Interviewer: The target is a DUF167 domain-containing protein from Thermoflavifilum: MQTTLTIHVHAPARQARYRWLDTSTLKMHVCAPREKGKANEQLIADLASHLHLNKQDIQMVSGHTSTLKRVILPLSLEEIHQRMP

The starting design is a 92-residue minibinder: PSRGEIEELLEKLKEIEEVLEEISDPITLRQVRLQNIIDELERRAPGYSELVKQIRELAEEIGRPIDKFFRAGMRISEVIYKMEDKLRREMQ

Predicted complex (target, then binder):
């Protein structure tokens, strides 16, 4: 069971946080600079932590160099919202 | 500039940061909606793959200046972070 989320990443942030913009779109603030994939690494780490996943379970499928990214997760949308309300 | 002037500047920069976020969130949702429409076209009309490809390229062209706008707004957050860090160190 897989879900694709769209994530708008704000980096750098002074504190980590997130909010849902709609049922499958997140705005995430990550405490990392935008340079050299550091924000992407931090985004994956934050998601893994929130969702109780290994980083390897999260696949970024688009937006590696864009602020708007898509990731695939091995959870249903319902499970994701239960862990990230 | 005095310490009081720097603190006032920081407050104004944070207000600008908030305004830019209020502008960016609805734009993000419209980009997502556009992408979803294109994805659906690709699924429902495989015989129109060339047209869908052209529409996707147009969406990417529109997306570039939007991403540039988002990145410009985030530079304000970088400035705020650096200024707060400098003030914090000078308080030691």
């Amino acid at each position: 069971m897989q879900t694709t989320l769209t994530i708008h990443v704000h980096a750098p942030a002074r504190q980590a946080r997130y909010r849902w913009l709609d049922t499958s779109t997140l705005k995430m603030h990550v405490c990392a600079p935008r340079e050299k994939g550091k924000a992407n690494e931090q985004l994956i780490a934050d998601l893994a932590s929130h969702l109780h996943l290994n980083k390897q379970d999260i696949q970024m499928v688009s937006g590696h160099t864009s602020t708007l990214k898509r990731v695939i997760l091995p959870l249903s949308l319902e499970e994701i919202h239960q862990r990230m309300p | 500039p005095s310490r009081g002037e720097i603190e006032e500047l920081l407050e104004k920069l944070k207000e600008i940061e908030e305004v830019l976020e209020e502008i960016s969130d609805p734009i993000t949702l419209r980009q997502v909606r556009l992408q979803n429409i294109i994805d659906e076209l690709e699924r429902r009309a495989p015989g129109y793959s060339e047209l869908v490809k052209q529409i996707r390229e147009l969406a990417e062209e529109i997306g570039r200046p939007i991403d540039k706008f988002f990145r410009a707004g985030m530079r304000i957050s970088e400035v705020i972070y650096k200024m707060e860090d400098k003030l914090r160190r000078e308080m030691q």

Where do they meet?

Designer: Two binder helices lie across target strands and loops. The first faces basic Arg17, Arg19 and Lys27 and hydrophobic Leu21 on the target; the second faces its His10, Arg14, Arg34 and Thr67. All structures and binding outcomes here are predictions, with no measurements behind them.

Interviewer: What does Leu29Lys + Met74Asn + Glu84Pro do to the binder?

Designer: Predicted affinity is essentially unchanged, so the start remains the current lead. Lys29 loses target Asp22 and Thr25, and Pro84 loses the salt bridge to target Arg14. Asn74 covers less surface but hydrogen-bonds to target His10, perhaps compensating.

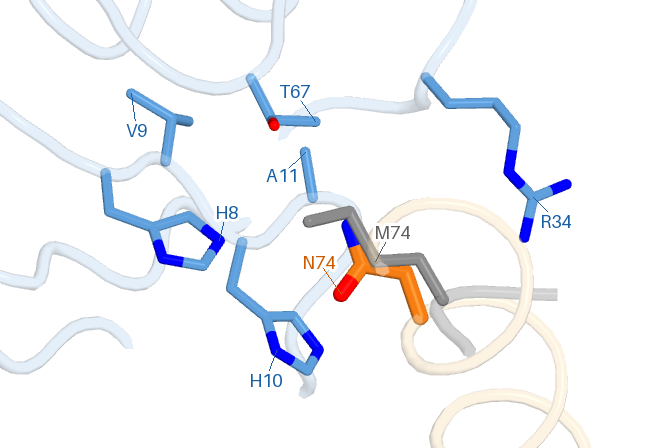
Met74Asn near target His10 and Arg34, with the old side chain gray, the new one orange and target residues blue. These views use one predicted model apiece and draw its polar contacts as dashes; only those that persist from model to model count as bonds in the text.

Interviewer: And Thr28Phe + Leu29Val + Asp39Ser?

Designer: Predicted affinity falls sharply. Phe28 touches more surface but gives up threonine's hydrogen bond to target His8. Val29 retains only target Leu21, and Ser39 loses the bridge to target Arg70. Extra bulk apparently cannot repay those losses.

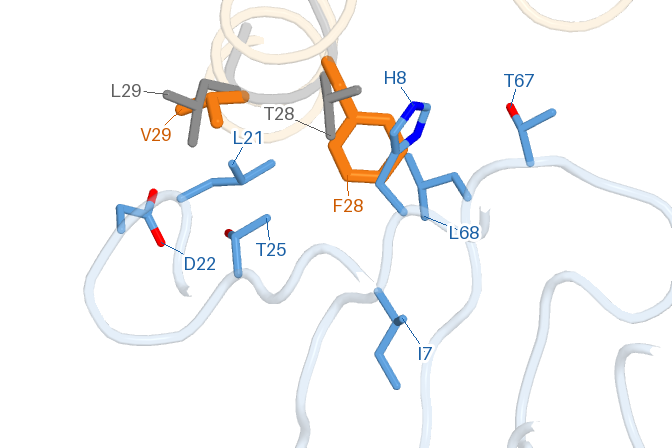
Thr28Phe and Leu29Val near target His8 and Leu21.

Interviewer: What about Thr28Tyr + Val32Gln + Met74Tyr?

Designer: This variant is expected to be a much weaker binder. The original residues contact target His8, Thr6 and His10, respectively. No reliable bound arrangement emerges, so crowding by the tyrosines is only a guess.

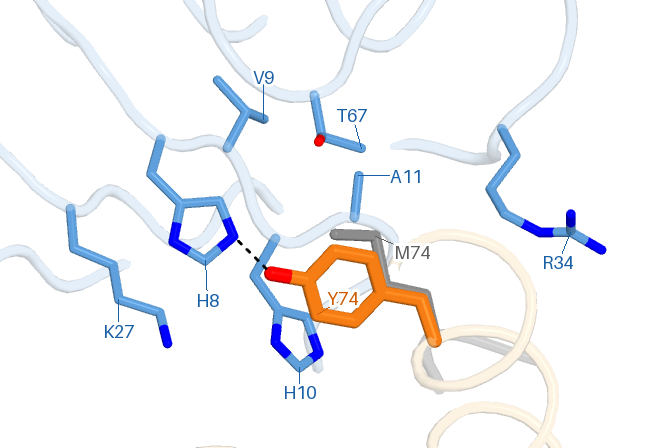
Met74Tyr near target His10, Arg34 and Thr67.

Interviewer: Asp25Glu alone?

Designer: That mutation is predicted to impair binding. Glu25 keeps target Arg19 and Leu21 but loses the bridge to target Lys27. The charge is unchanged, suggesting that the longer side chain fits less well.

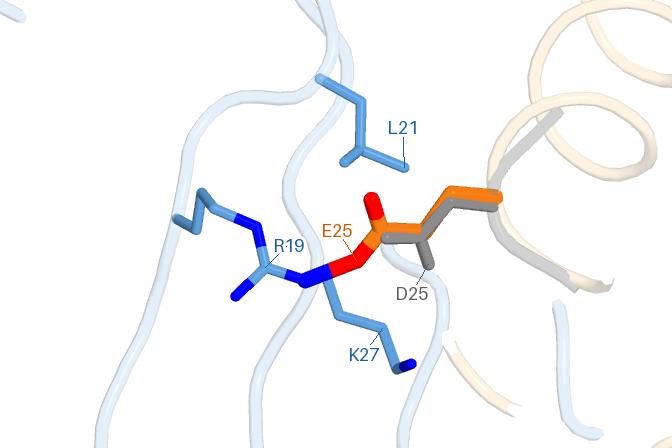
Asp25Glu beside target Arg19, Leu21 and Lys27.

Interviewer: How does Asp67Lys + Phe70Val + Arg75Asp fare?

Designer: Predicted affinity is lower. Lys67 loses aspartate's hydrogen bonds to target Ser66 and Thr67, and the smaller Val70 hardly reaches target His8. These losses seem to outweigh Asp75's new bridge to target Arg34.

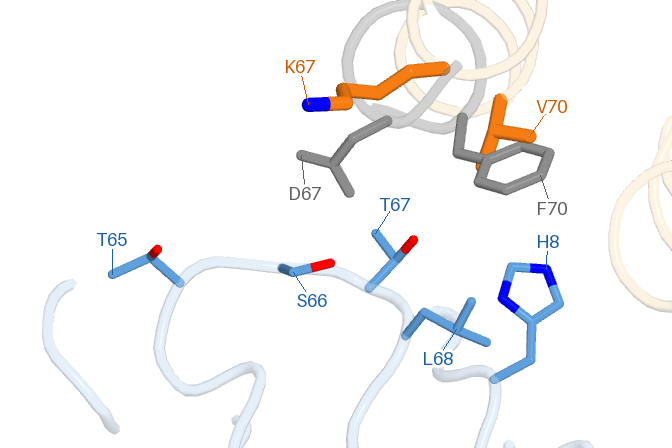
Asp67Lys and Phe70Val near target His8, Ser66 and Thr67.

Interviewer: Glu21Met + Asp25His + Leu29Ala + Glu78Gln?

Designer: Together they are expected to reduce affinity greatly, and the binder's placement becomes uncertain. The replaced acids pair with target Arg17, Arg19, Lys27 and Arg34, so lost charge complementarity is a plausible cause.

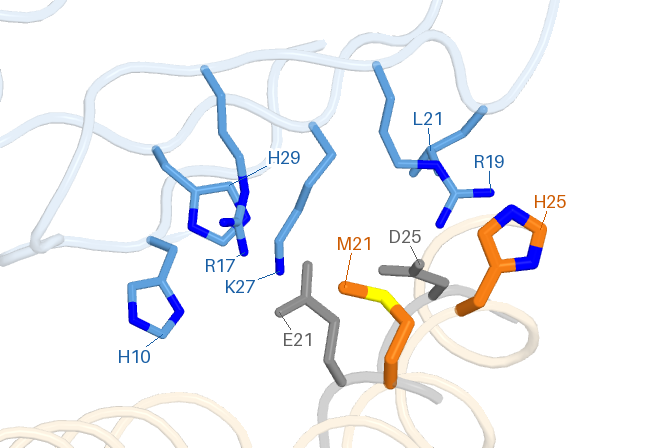
Glu21Met and Asp25His near target Arg17, Arg19 and Lys27.

Interviewer: What happens with Asp25Glu + Leu29Tyr + Arg71Met + Glu84His?

Designer: Predicted affinity is far lower. The mutations replace residues touching target Leu21 and remove side chains bonding to target Thr65 and Arg14. The new contacts cannot be modelled dependably, leaving the cause unresolved.

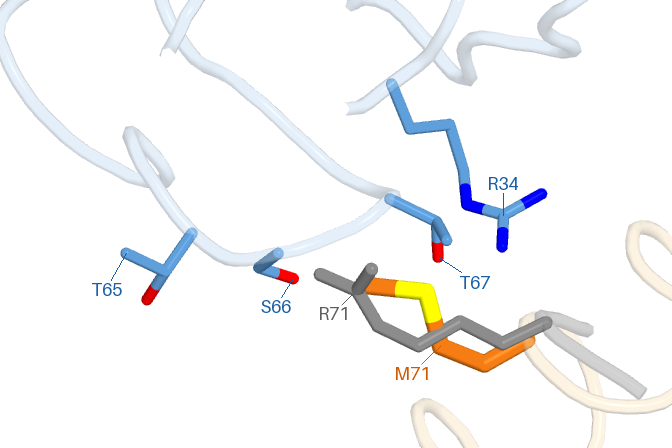
Arg71Met near target Arg34, Thr65 and Thr67.

Interviewer: And Gln31Ala?

Designer: Predicted affinity rises, making this the current lead. Glutamine rests against target Leu68, whereas alanine only grazes it. Binder Phe70 now contacts target Thr67 and Leu68, and binder Arg71 is no longer close to the like-charged target Arg34. Trimming the side chain may let the helices settle better.

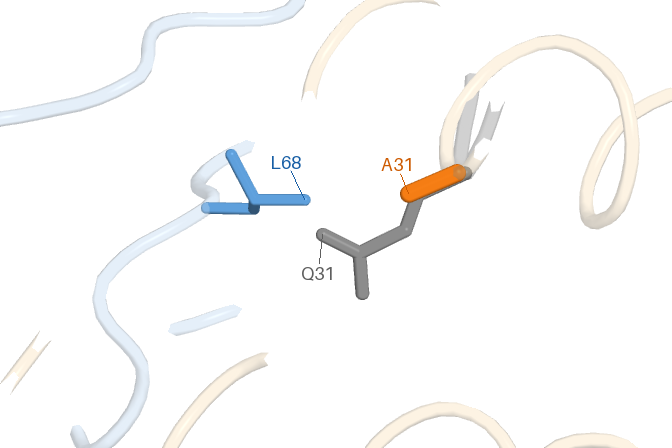
Gln31Ala beside target Leu68.

Interviewer: What about Thr28Val + Phe70Ile + Glu78Arg?

Designer: It is predicted to impair binding severely. Valine resembles threonine in shape but lacks the hydroxyl for bonding to target His8. Ile70 loses target His8 and Leu68, while Arg78 reverses a charge that paired with target Arg34. Any of these could contribute.

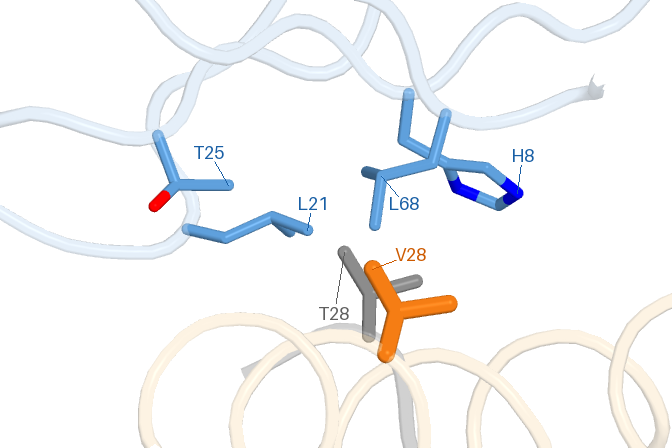
Thr28Val near target His8 and Leu21.

Interviewer: Asp67Phe + Arg71His + Glu78Leu + Glu84Lys?

Designer: Predicted affinity falls steeply, with no trustworthy docked structure. In the current lead, these positions hydrogen-bond to target Thr65 and Thr67 and bridge to target Arg34 and Arg14, so the second helix probably loses polar anchors along its length.

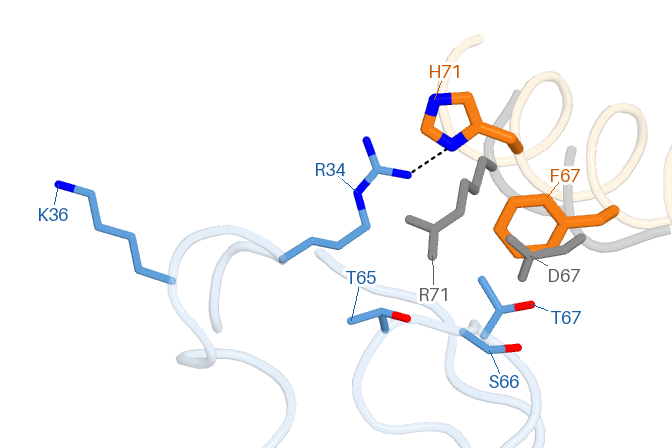
Arg71His and Asp67Phe near target Thr65, Ser66 and Thr67.

Interviewer: How does Gln35Met + Glu60Asn + Gly63Met + Met74Glu fare?

Designer: It is expected to enhance affinity, and all four mutations join Ala31 in the current lead. Glu74 keeps methionine's packing while adding a bridge to target Arg34 and a hydrogen bond to the target's Ala11 backbone, which suggests a carboxylate suits this spot. Met35 also settles against target Arg70, so the credit cannot be separated. Asn60 and Met63 make little or no contact.

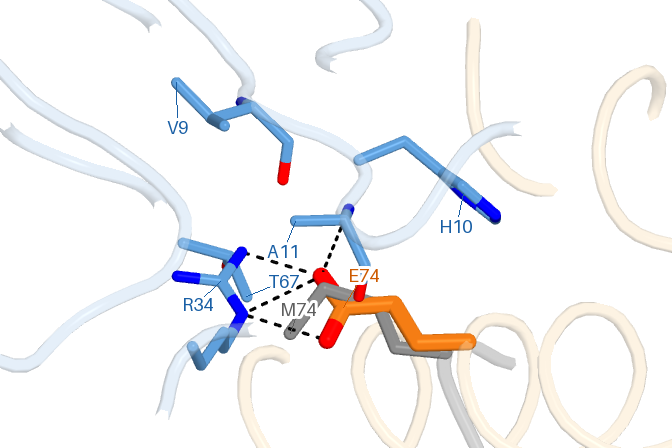
Met74Glu near target His10, Ala11 and Arg34.

Interviewer: And Arg71Glu + Glu74Phe + Tyr81Leu?

Designer: This is expected to be a weaker binder. Phe74 still lies against target His10 and Arg34 but cannot make glutamate's polar bonds, and Glu71 loses the target's Thr65 backbone. Leu81's broader contact with target Pro12, Ala13 and Arg14 apparently falls short of compensating.

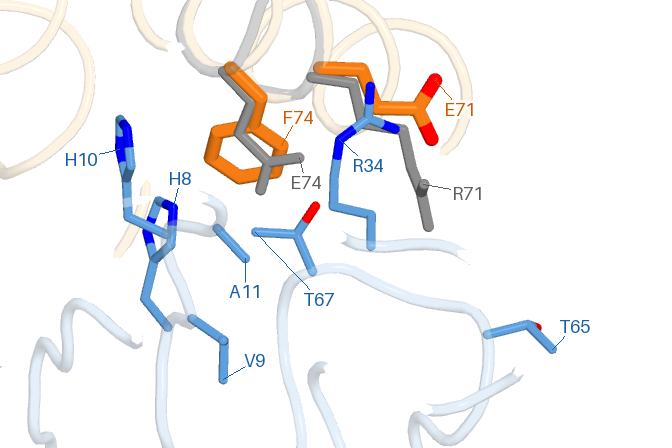
Glu74Phe and Arg71Glu near target His10, Arg34 and Thr65.

Interviewer: Glu17Leu + Met35Lys + Gly73His + Glu78Val?

Designer: Predicted affinity falls. Leu17 loses the bridge to target Arg14, and Lys35 shifts from target Arg70 to Leu68, possibly through charge repulsion. Contacts at binder positions 73 and 78 hardly change.

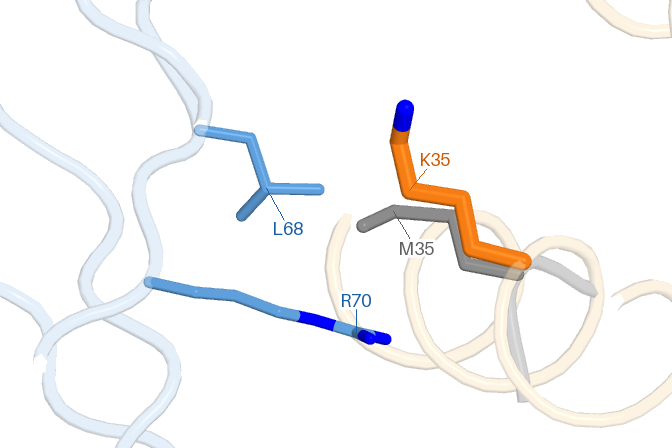
Met35Lys near target Leu68 and Arg70.

Interviewer: What happens with Gln54Glu + Pro65Glu + Arg89Ala?

Designer: The variant is predicted to improve binding and becomes the current lead. None of these positions steadily touches the target before or after, so direct contacts do not explain it. A more negative binder may suit this basic surface. Elsewhere, target Arg14 gains bonds to binder Tyr81 and Asp85 while losing binder Glu17, and target Lys27 loses its bridge to binder Glu21.

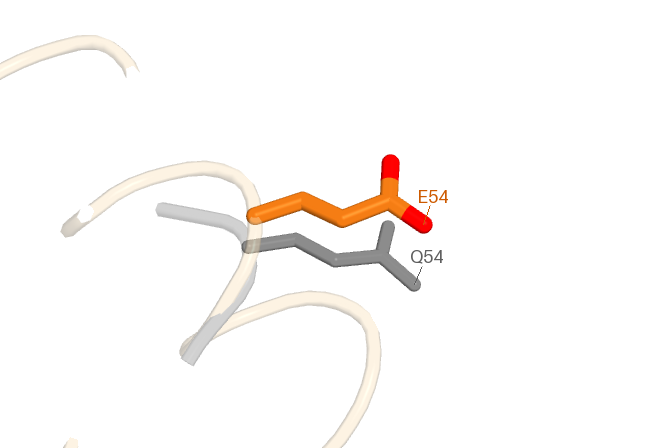
Gln54Glu, with no target residue close enough to draw.

Interviewer: What about Ser24Lys + Asp25Asn + Tyr81His + Asp85Thr?

Designer: Predicted affinity is much lower. Lys24 puts positive charge beside target Lys27, and target Arg19 loses its bridges to binder positions 21 and 25. His81 and Thr85 give up polar bonds to target Arg14. A poorer charge match is the likely explanation.

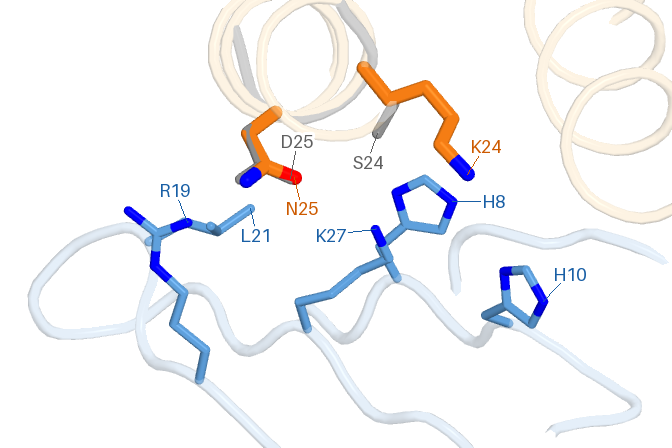
Asp25Asn and Ser24Lys near target Arg19 and Lys27.

Interviewer: Asp67Ala + Ser77His + Tyr81Trp?

Designer: These are expected to reduce affinity. His77 leans on target His10 and Trp81 spreads over target Pro12 and Ala13. However, Ala67 loses the hydrogen bonds to target Thr67, and binder Arg71 releases target Thr65. Holding that loop may matter more than the added packing.

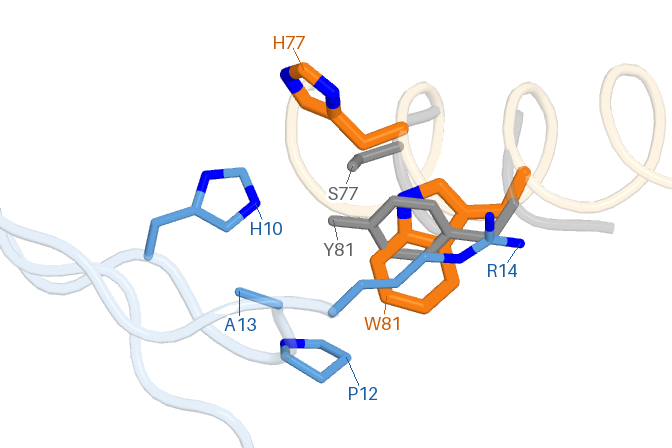
Tyr81Trp and Ser77His near target His10, Pro12 and Arg14.

Interviewer: And Ala31Glu + Asp67Tyr + Glu74Tyr + Glu84Gln?

Designer: Predicted affinity drops greatly. Tyr67 touches target Thr67 without aspartate's hydrogen bonds. Tyr74 bonds to target His8 and Val9 but forfeits the target's Ala11 bond and Arg34 bridge. Glu31 places a charge against hydrophobic target Leu68, while Gln84 changes little. The rings seem poor substitutes for the acids.

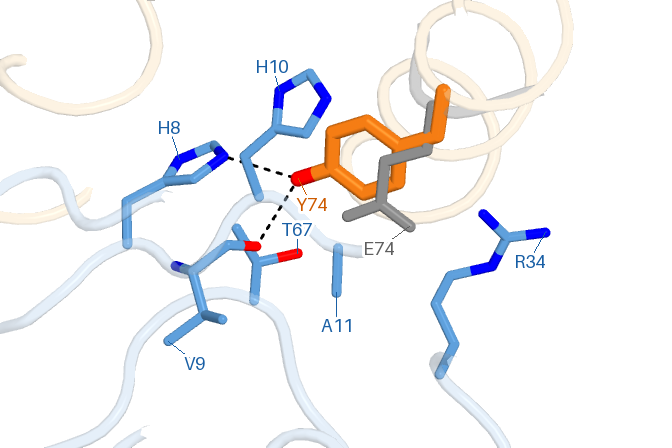
Glu74Tyr near target His8, Val9, Ala11 and Arg34.

Interviewer: Which design comes out best overall?

Designer: The one carrying Gln31Ala + Gln35Met + Gln54Glu + Glu60Asn + Gly63Met + Pro65Glu + Met74Glu + Arg89Ala, whose predicted affinity is far higher than the start's: PSRGEIEELLEKLKEIEEVLEEISDPITLRAVRLMNIIDELERRAPGYSELVKEIRELANEIMREIDKFFRAGERISEVIYKMEDKLRAEMQ

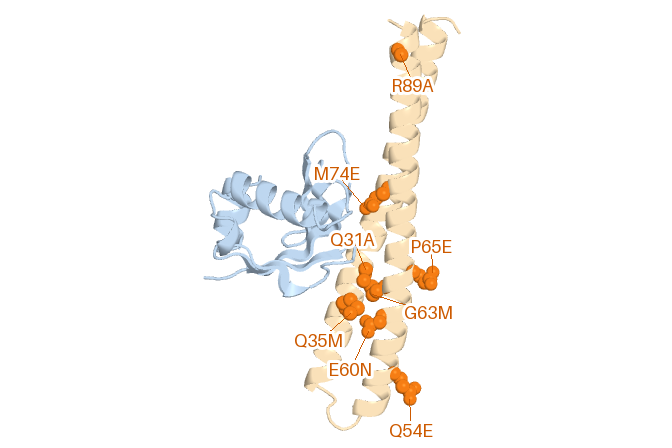
The final complex, with the target pale blue, the binder pale orange and side chains differing from the start as orange spheres.

Interviewer: What does this target want from a binder?

Designer: The predictions favor acids around a compact packed centre. On the first helix, that means Glu21 and the short Asp25 facing target Arg19, and Asp39 facing target Arg70. Thr28 offers a hydroxyl to target His8, Leu29 covers target Leu21, and position 31 stays small.

On the second helix, they favor Asp67 bonding to target Thr67, aromatic Phe70 against target His8 and Leu68, Glu74 linking target Ala11 and Arg34, and Tyr81 and Asp85 holding target Arg14.

They disfavor neutralizing the interface acids, adding positive charge beside the target's basic residues, and trading hydrogen bonds for bulk. Only positions 25 and 31 are changed alone, so the other preferences are inferred from combined mutations.